User: A glutamate sits on a strand of my target, beside a patch of isoleucines. The target is a DUF1573 domain-containing protein from a Saprospiraceae bacterium, possibly just one domain of it.

Target sequence: MKNRFVLGLFCFIMLSCSTTKKEAEVLPPSPPVPIMTFDKETIDIGDIKRGDTRAIEYIFTNTGNADLEIELVTACKCTSTDWTRGIIAPGERGKLSVVFDSKDQKLGELGKTIDIIANTDPIVVECFFVGNIVR

Starting nanobody, numbered sequentially: QVQLQESGGGLVQAGGSLRLSCTYSGQTDDILAIGWFRQAPGKERETVATIFFKFGLAQYADAVKGRFTISRDNAKDTVYLEMNSLKPEDTAVYYCASTDLGSFFPKDGNWGQGTQVTVSS

This is the structural model for those sequences.
Amino acid sequence: MKNRFVLGLFCFIMLSCSTTKKEAEVLPPSPPVPIMTFDKETIDIGDIKRGDTRAIEYIFTNTGNADLEIELVTACKCTSTDWTRGIIAPGERGKLSVVFDSKDQKLGELGKTIDIIANTDPIVVECFFVGNIVR
Amino acid sequence: QVQLQESGGGLVQAGGSLRLSCTYSGQTDDILAIGWFRQAPGKERETVATIFFKFGLAQYADAVKGRFTISRDNAKDTVYLEMNSLKPEDTAVYYCASTDLGSFFPKDGNWGQGTQVTVSS
Repeated sequence: MKNRFVLGLFCFIMLSCSTTKKEAEVLPPSPPVPIMTFDKETIDIGDIKRGDTRAIEYIFTNTGNADLEIELVTACKCTSTDWTRGIIAPGERGKLSVVFDSKDQKLGELGKTIDIIANTDPIVVECFFVGNIVR
Repeated sequence: QVQLQESGGGLVQAGGSLRLSCTYSGQTDDILAIGWFRQAPGKERETVATIFFKFGLAQYADAVKGRFTISRDNAKDTVYLEMNSLKPEDTAVYYCASTDLGSFFPKDGNWGQGTQVTVSS
């Protein structure tokens, strides 16, 4: 029904004499992997009076090419954490909320690491806060 | 409280394989992760592998990547460490530990009694 064109010779004449543009080398596709990319990996909470609490938020984007999901977050007992549950598709954002309680902290400078276990490579992703405990 | 019991250790020649088991019981609903650790004579206890219970994600020490596999059989309340391509340097007492906080260094974790693995040249 639609099988009647023989354009082979015509295409041969259409040999574009331009230097054939160099075709970009096609690299193998990357394995699908989510990537947690934070707006700010380290948050400075400034001065906090010992005994006070401070709310801290980390905003991140899945900049990978696969669905991201956080399994758990672990940090010192001086914090409580909550995070975006479920699937975070490529290009979507998530949040990690932290409440720091300074009641048992030494005076002076502090730094805390927050470990996030997710289906990333490596599976441990870190973010941080720093501050200064004052009277 | 969680109770842990290791088994499956033994003597094996270099290049051989062993499968260790860590059976857990008690208040197991609070387990977030189980890790395998080892202690060679005169050395500090070191992390070998960790499995996280919700999604089954696993982390390995560099020295064992590609040779060891950690897994869980939830129906049997057991975590396995499959050890392949064993080397004399893998000789140690192997311990499992759990934590309800998901710690990679479970100083405050619940520990088993240990199982000896000996790899001969």

How does the nanobody meet that site?

Model: All structures and binding changes here are computed predictions, not observations. The glutamate is the target's E71, which makes backbone hydrogen bonds with the binder's CDR2 residues F53, K54 and F55. The binder's F52 lies against the target's I117 and I123, L57 against A118, N119 and I123, and CDR3's F104 against I117. Each mutant is compared with the parent sequence, the best design so far. Changes always refer to the binder, and their contact partners to the target.

User: What happens with K54R, L57Y and F104M?

Model: Predicted binding is much weaker, with no reliable pose. Arginine keeps the charge beside E71, but tyrosine may crowd the loop around N119, and methionine removes the ring from I117.

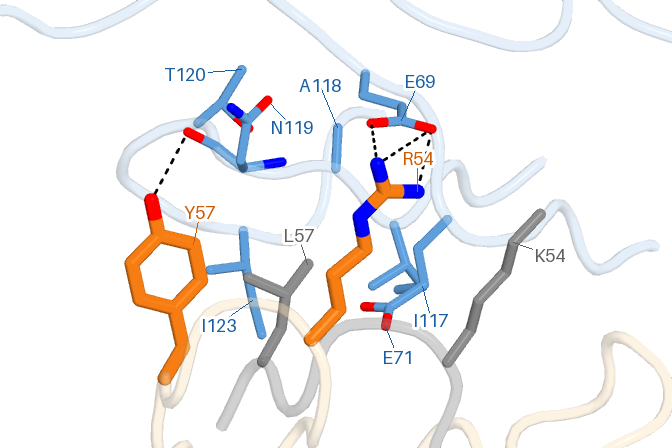
L57Y and K54R near the target's E71, N119 and I123, with old side chains gray, new ones orange and target residues blue. These views use one predicted model apiece and draw its polar contacts as dashes; the description keeps to bonds found in a majority of the models.

User: And L32D, F52V and L101Y?

Model: The predicted effect is strongly negative, and the placement is uncertain. CDR1's L32 only grazes L72, as CDR3's L101 does T74. The likelier cost is shrinking F52, since valine may not span I117 and I123.

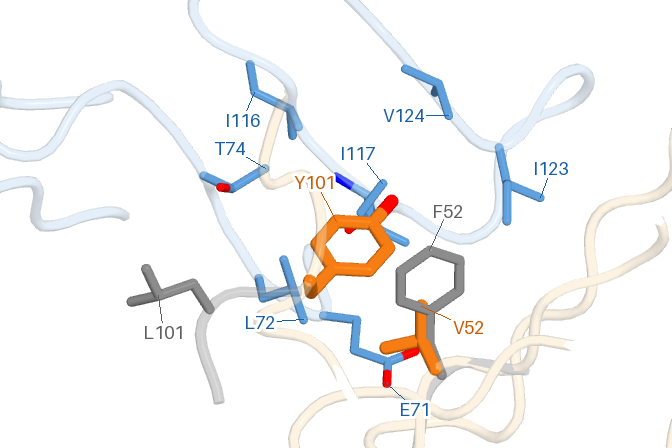
L101Y and F52V overlaid on the parent pose, near T74, I117 and I123.

User: What about F52K, L101Y and F104L?

Model: This mutant comes out far behind in the prediction, without a dependable pose. Both rings touching I117 disappear, and lysine brings a charge to a hydrophobic surface, probably a poor match.

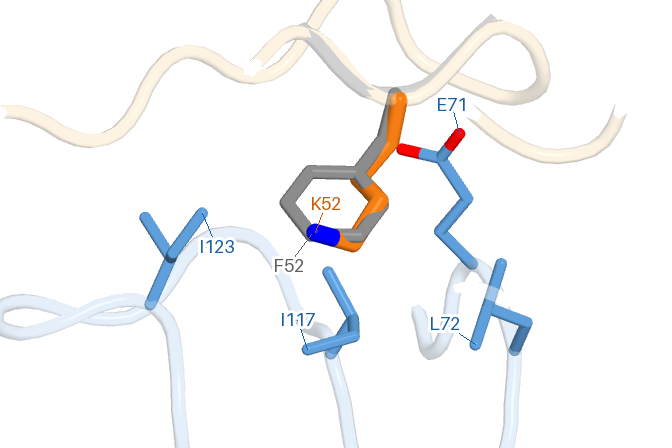
F52K overlaid on the parent pose, near I117 and I123.

User: How do F52Y, K54R and L57S fare?

Model: They are predicted to impair binding. The geometry is unresolved, but tyrosine adds a hydroxyl near the isoleucines, and serine offers less surface to A118, N119 and I123. Neither can be separated from K54R.

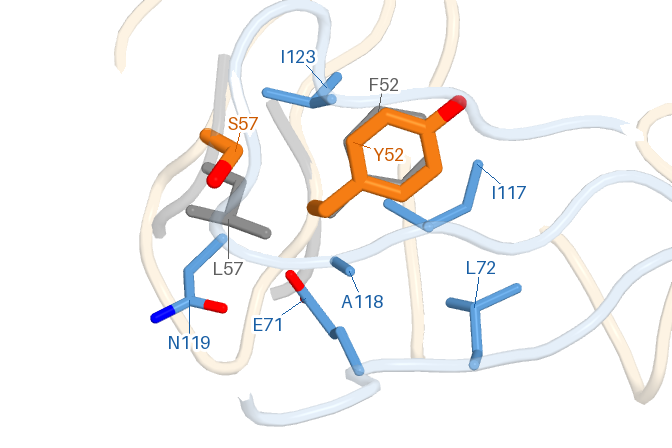
F52Y and L57S near I117, N119 and I123.

User: Next, K54E, L101I and F104H?

Model: Predicted binding is far weaker, and no clear pose emerges. A glutamate at 54 could repel E71, while histidine is a more polar partner for I117 than phenylalanine.

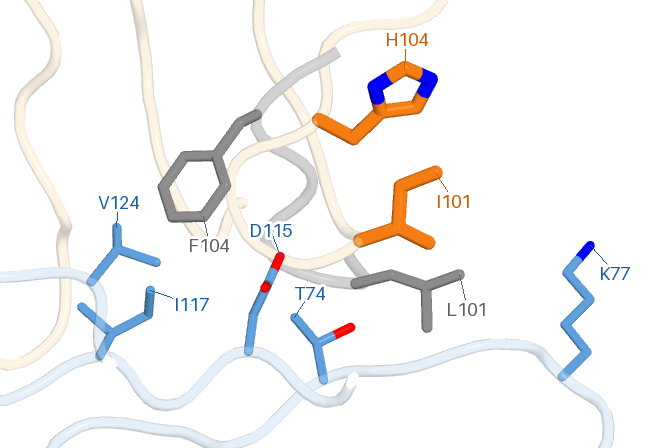
F104H and L101I near T74, D115 and I117.

User: What do A33V and F55I do?

Model: The predicted effect is large and negative, with the placement in doubt. CDR1's A33 has no lasting contact, and F55 rests on E69 and E71. These contacts don't explain the loss.

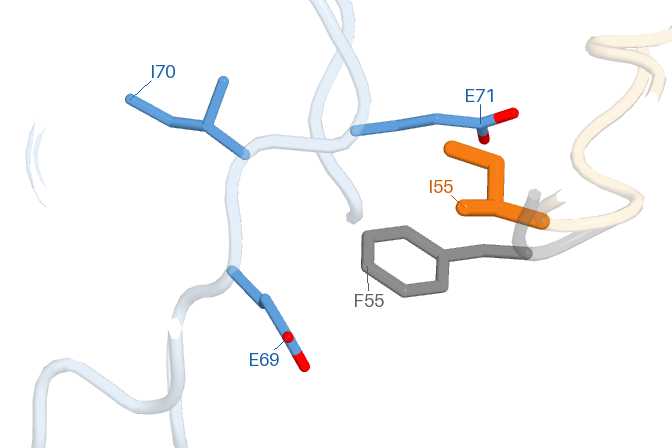
F55I overlaid on the parent pose, near E69, I70 and E71.

User: And F55I with A58T and D108F?

Model: This mutant is predicted to improve binding and becomes the parent sequence. I55 keeps the contacts with E69 and E71, backbone hydrogen bond included, so a ring seems unnecessary here. T58 loses alanine's faint touch on I123, and CDR3's F108, like the aspartate, makes no steady contact. The binder's F105 newly meets I117, perhaps because CDR3 settles differently.

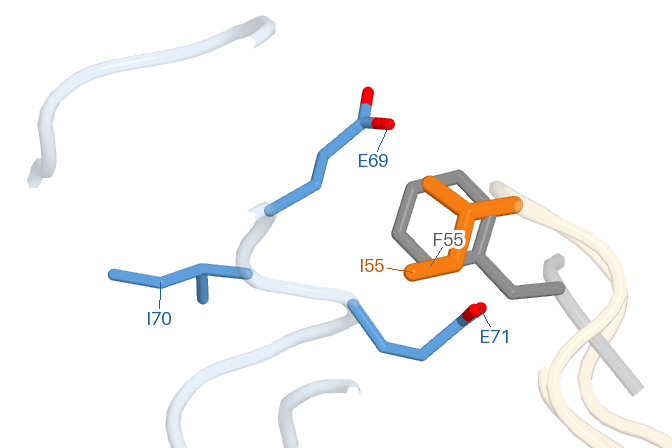
F55I near E69, I70 and E71.

User: What about L32M, L57F and F104Y?

Model: They come out far behind in the prediction, with no trustworthy pose. In the parent, L32 contacts L72, L57 contacts N119 and I123, and F104 contacts T74. Longer or bulkier replacements may not fit.

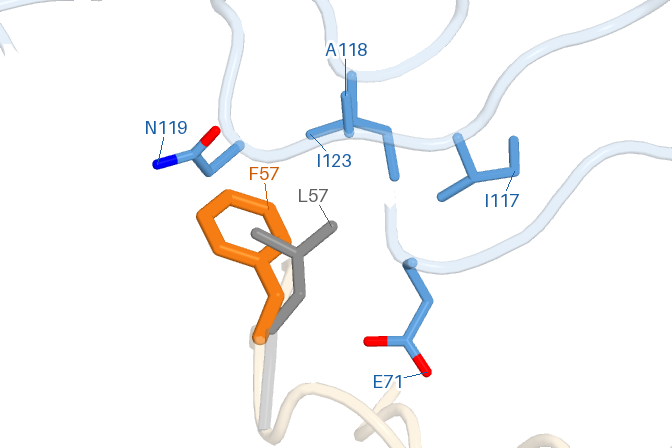
L57F overlaid on the parent pose, near N119 and I123.

User: And G56Y, L57Y and F104Y?

Model: These are predicted to impair binding greatly, leaving the pose uncertain. G56 skims E71, and replacing glycine may strain the CDR2 turn. A ring at 57 could again crowd N119.

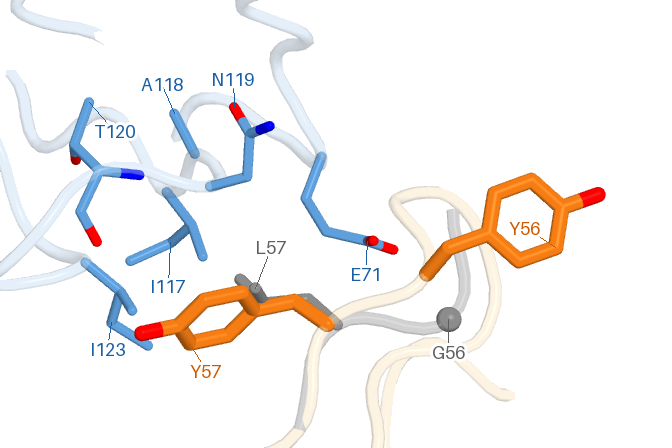
L57Y and G56Y overlaid on the parent pose, near E71, N119 and I123.

User: How about F53Y, G56L and Q59W?

Model: Predicted binding is much weaker, and the complex is poorly defined. F53 bonds to E71 through backbone, which tyrosine could also do. Losing the glycine, or forcing tryptophan into Q59's place against I123, seems more disruptive.

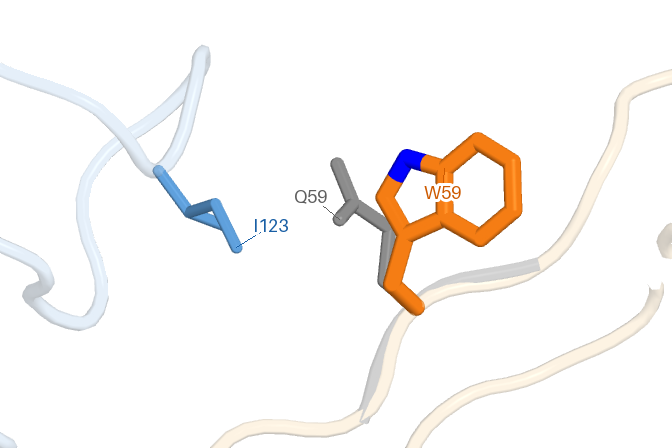
Q59W overlaid on the parent pose, near I123.

User: What happens with T99L and P106L?

Model: The predicted effect is positive, and both changes are carried forward. Neither old CDR3 residue has a steady contact, whereas L106 packs against T74 and I117, and L99 brushes L72. The binder's F104 moves from T74 to C76 and K77, F105 trades I117 for a backbone hydrogen bond to T74, and L57 leaves I123. The added hydrophobic packing plausibly outweighs the losses.

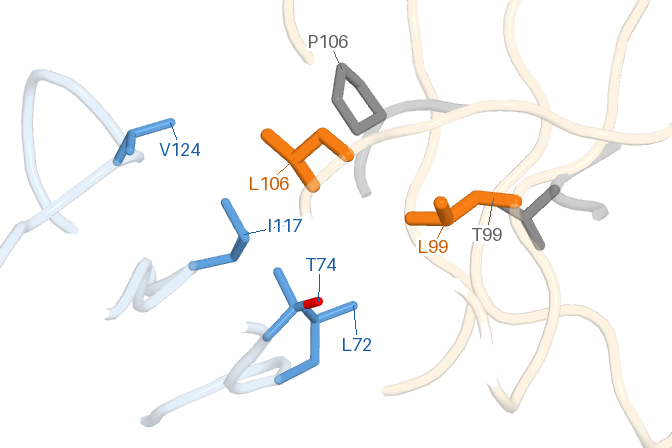
P106L and T99L near L72, T74 and I117.

User: And I55P with F104S?

Model: The pair comes out far behind in the prediction, with no convincing pose. Proline lacks a backbone NH and could disturb the bonding to E71. Serine gives up the ring lying on C76 and K77.

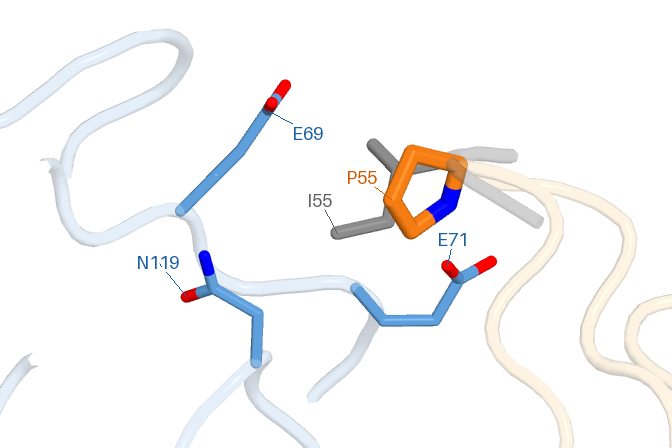
I55P overlaid on the parent pose, near E69 and E71.

User: What about F52K, F53Y and L57I?

Model: The predicted effect is strongly negative, and the placement is unreliable. F53 now only skims E71, and isoleucine is a modest swap beside A118 and N119. Lysine is the main suspect, replacing a ring that spans E71, L72, I117 and I123.

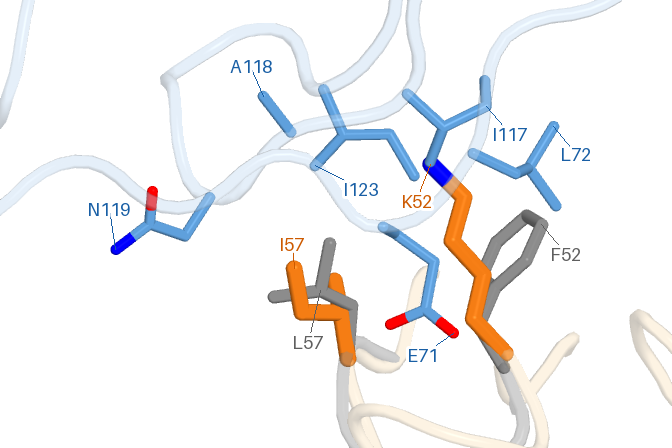
F52K and L57I overlaid on the parent pose, near E71, I117 and I123.

User: How do A33V, L57S and F105K fare?

Model: Predicted binding is stronger, making this the parent sequence. The pose shifts, and V33 reaches I123. S57 merely brushes N119, while the binder's F52 leaves L72 for A118 and N119, and Q59 exchanges I123 for a hydrogen bond to N119's backbone. K105 gives up phenylalanine's contacts with T74, A75 and C76, and F104 leaves C76. A33V and L57S each appear in earlier losing mutants, so their value probably depends on their surroundings.

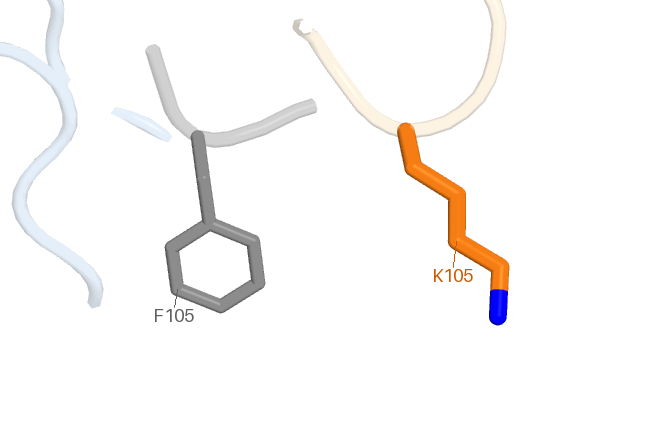
F105K, with the old binder overlaid on the new pose and no target residue close enough to draw.

User: And I55F, S57R and F108D?

Model: They are predicted to impair binding severely, with no settled pose. I55 now fits along E69, I70 and E71, and F108 touches I123, a contact aspartate would suit poorly. Arginine may also crowd N119.

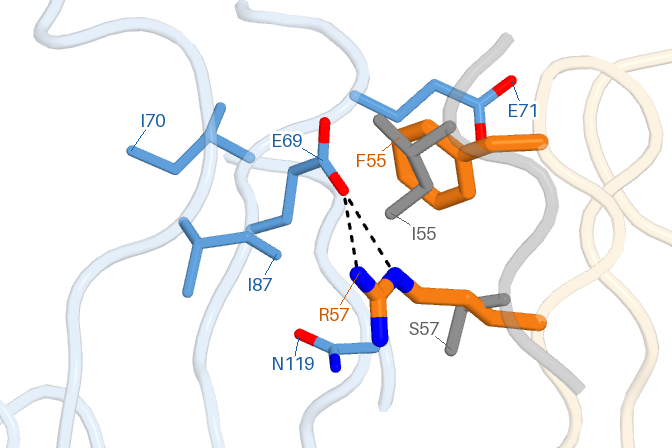
I55F and S57R near E69, E71 and N119.

User: What do F53Y, L99P and L106I do?

Model: Predicted binding is far weaker, although a pose persists. Y53 still grazes E71. I106 keeps leucine's contacts with T74, D115, I117 and V124 and adds a backbone hydrogen bond to D115, while the binder's I55 and Q59 gain packing on N119. P99 touches I117 instead of I123. The contacts hardly explain the loss, though proline may distort the base of CDR3.

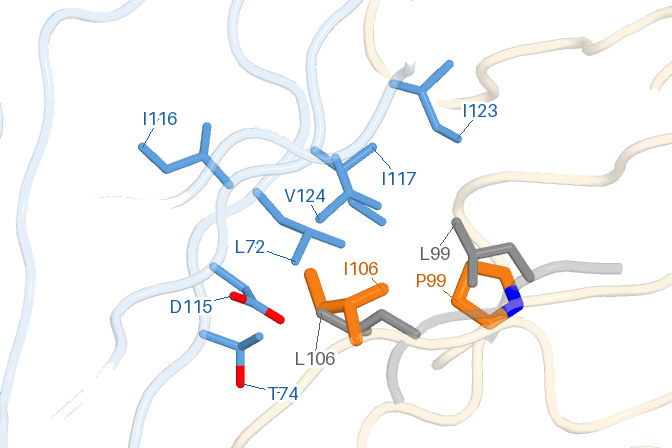
L106I and L99P near D115, I117 and I123.

User: What about V33T, S57A and L99P?

Model: This mutant comes out far behind in the prediction, and its pose is doubtful. Alanine alters only a light touch on N119. The other changes affect partners of I123, making V33 more polar and again putting proline at 99.

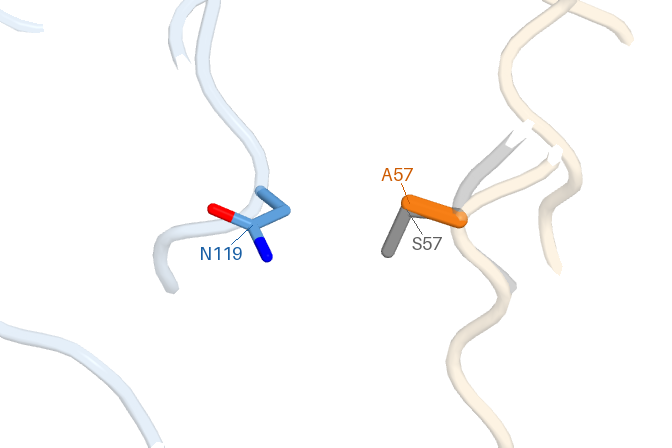
S57A overlaid on the parent pose, near N119.

User: And I55F with S57L?

Model: The predicted effect is heavily negative, with no secure pose. Both changes restore starting residues, which suggests that the shifted interface has less room beside E69 to E71, beside N119, or both.

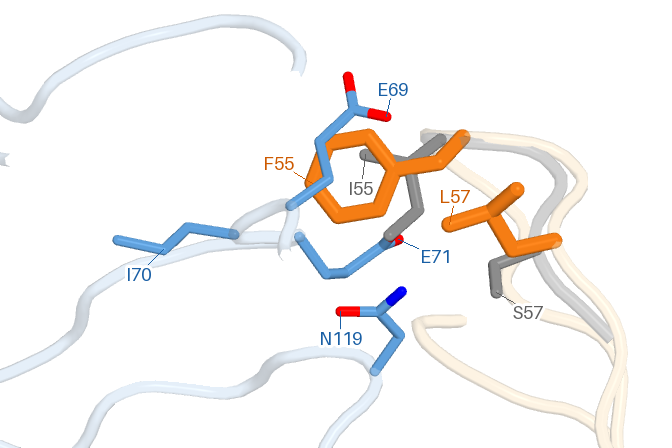
I55F and S57L overlaid on the parent pose, near E69, E71 and N119.

User: Which design is best overall?

Model: It carries A33V, F55I, L57S, A58T, T99L, F105K, P106L and D108F. Its modelled interface is confident, and predicted binding is much stronger than at the start.

Final sequence: QVQLQESGGGLVQAGGSLRLSCTYSGQTDDILVIGWFRQAPGKERETVATIFFKIGSTQYADAVKGRFTISRDNAKDTVYLEMNSLKPEDTAVYYCASLDLGSFKLKFGNWGQGTQVTVSS

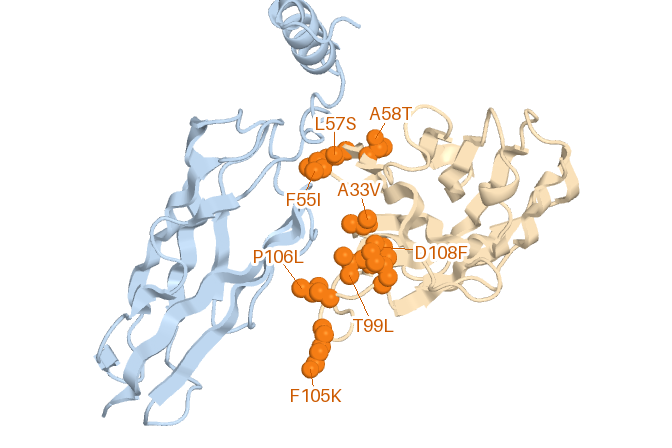
The final complex, with the target pale blue, the binder pale orange and side chains differing from the start as orange spheres.

User: What does this target want from a binder?

Model: The predictions favor hydrophobic cover for the target's I117 and I123. In the binder, that means phenylalanine at 52, leucine at 32 and 106, and V33, L99 and F108 around I123. Backbone hydrogen bonds provide the polar anchors, with K54 and I55 holding the target's E71, and Q59 reaching the backbone of N119 and T120. In this pose, the small serine appears to suit position 57.

The predictions argue against replacing the binder's F52, K54, G56 or F104, and against rings at 57 or proline at 55 or 99. Because every mutant combines several changes, these preferences remain inferences about the individual positions.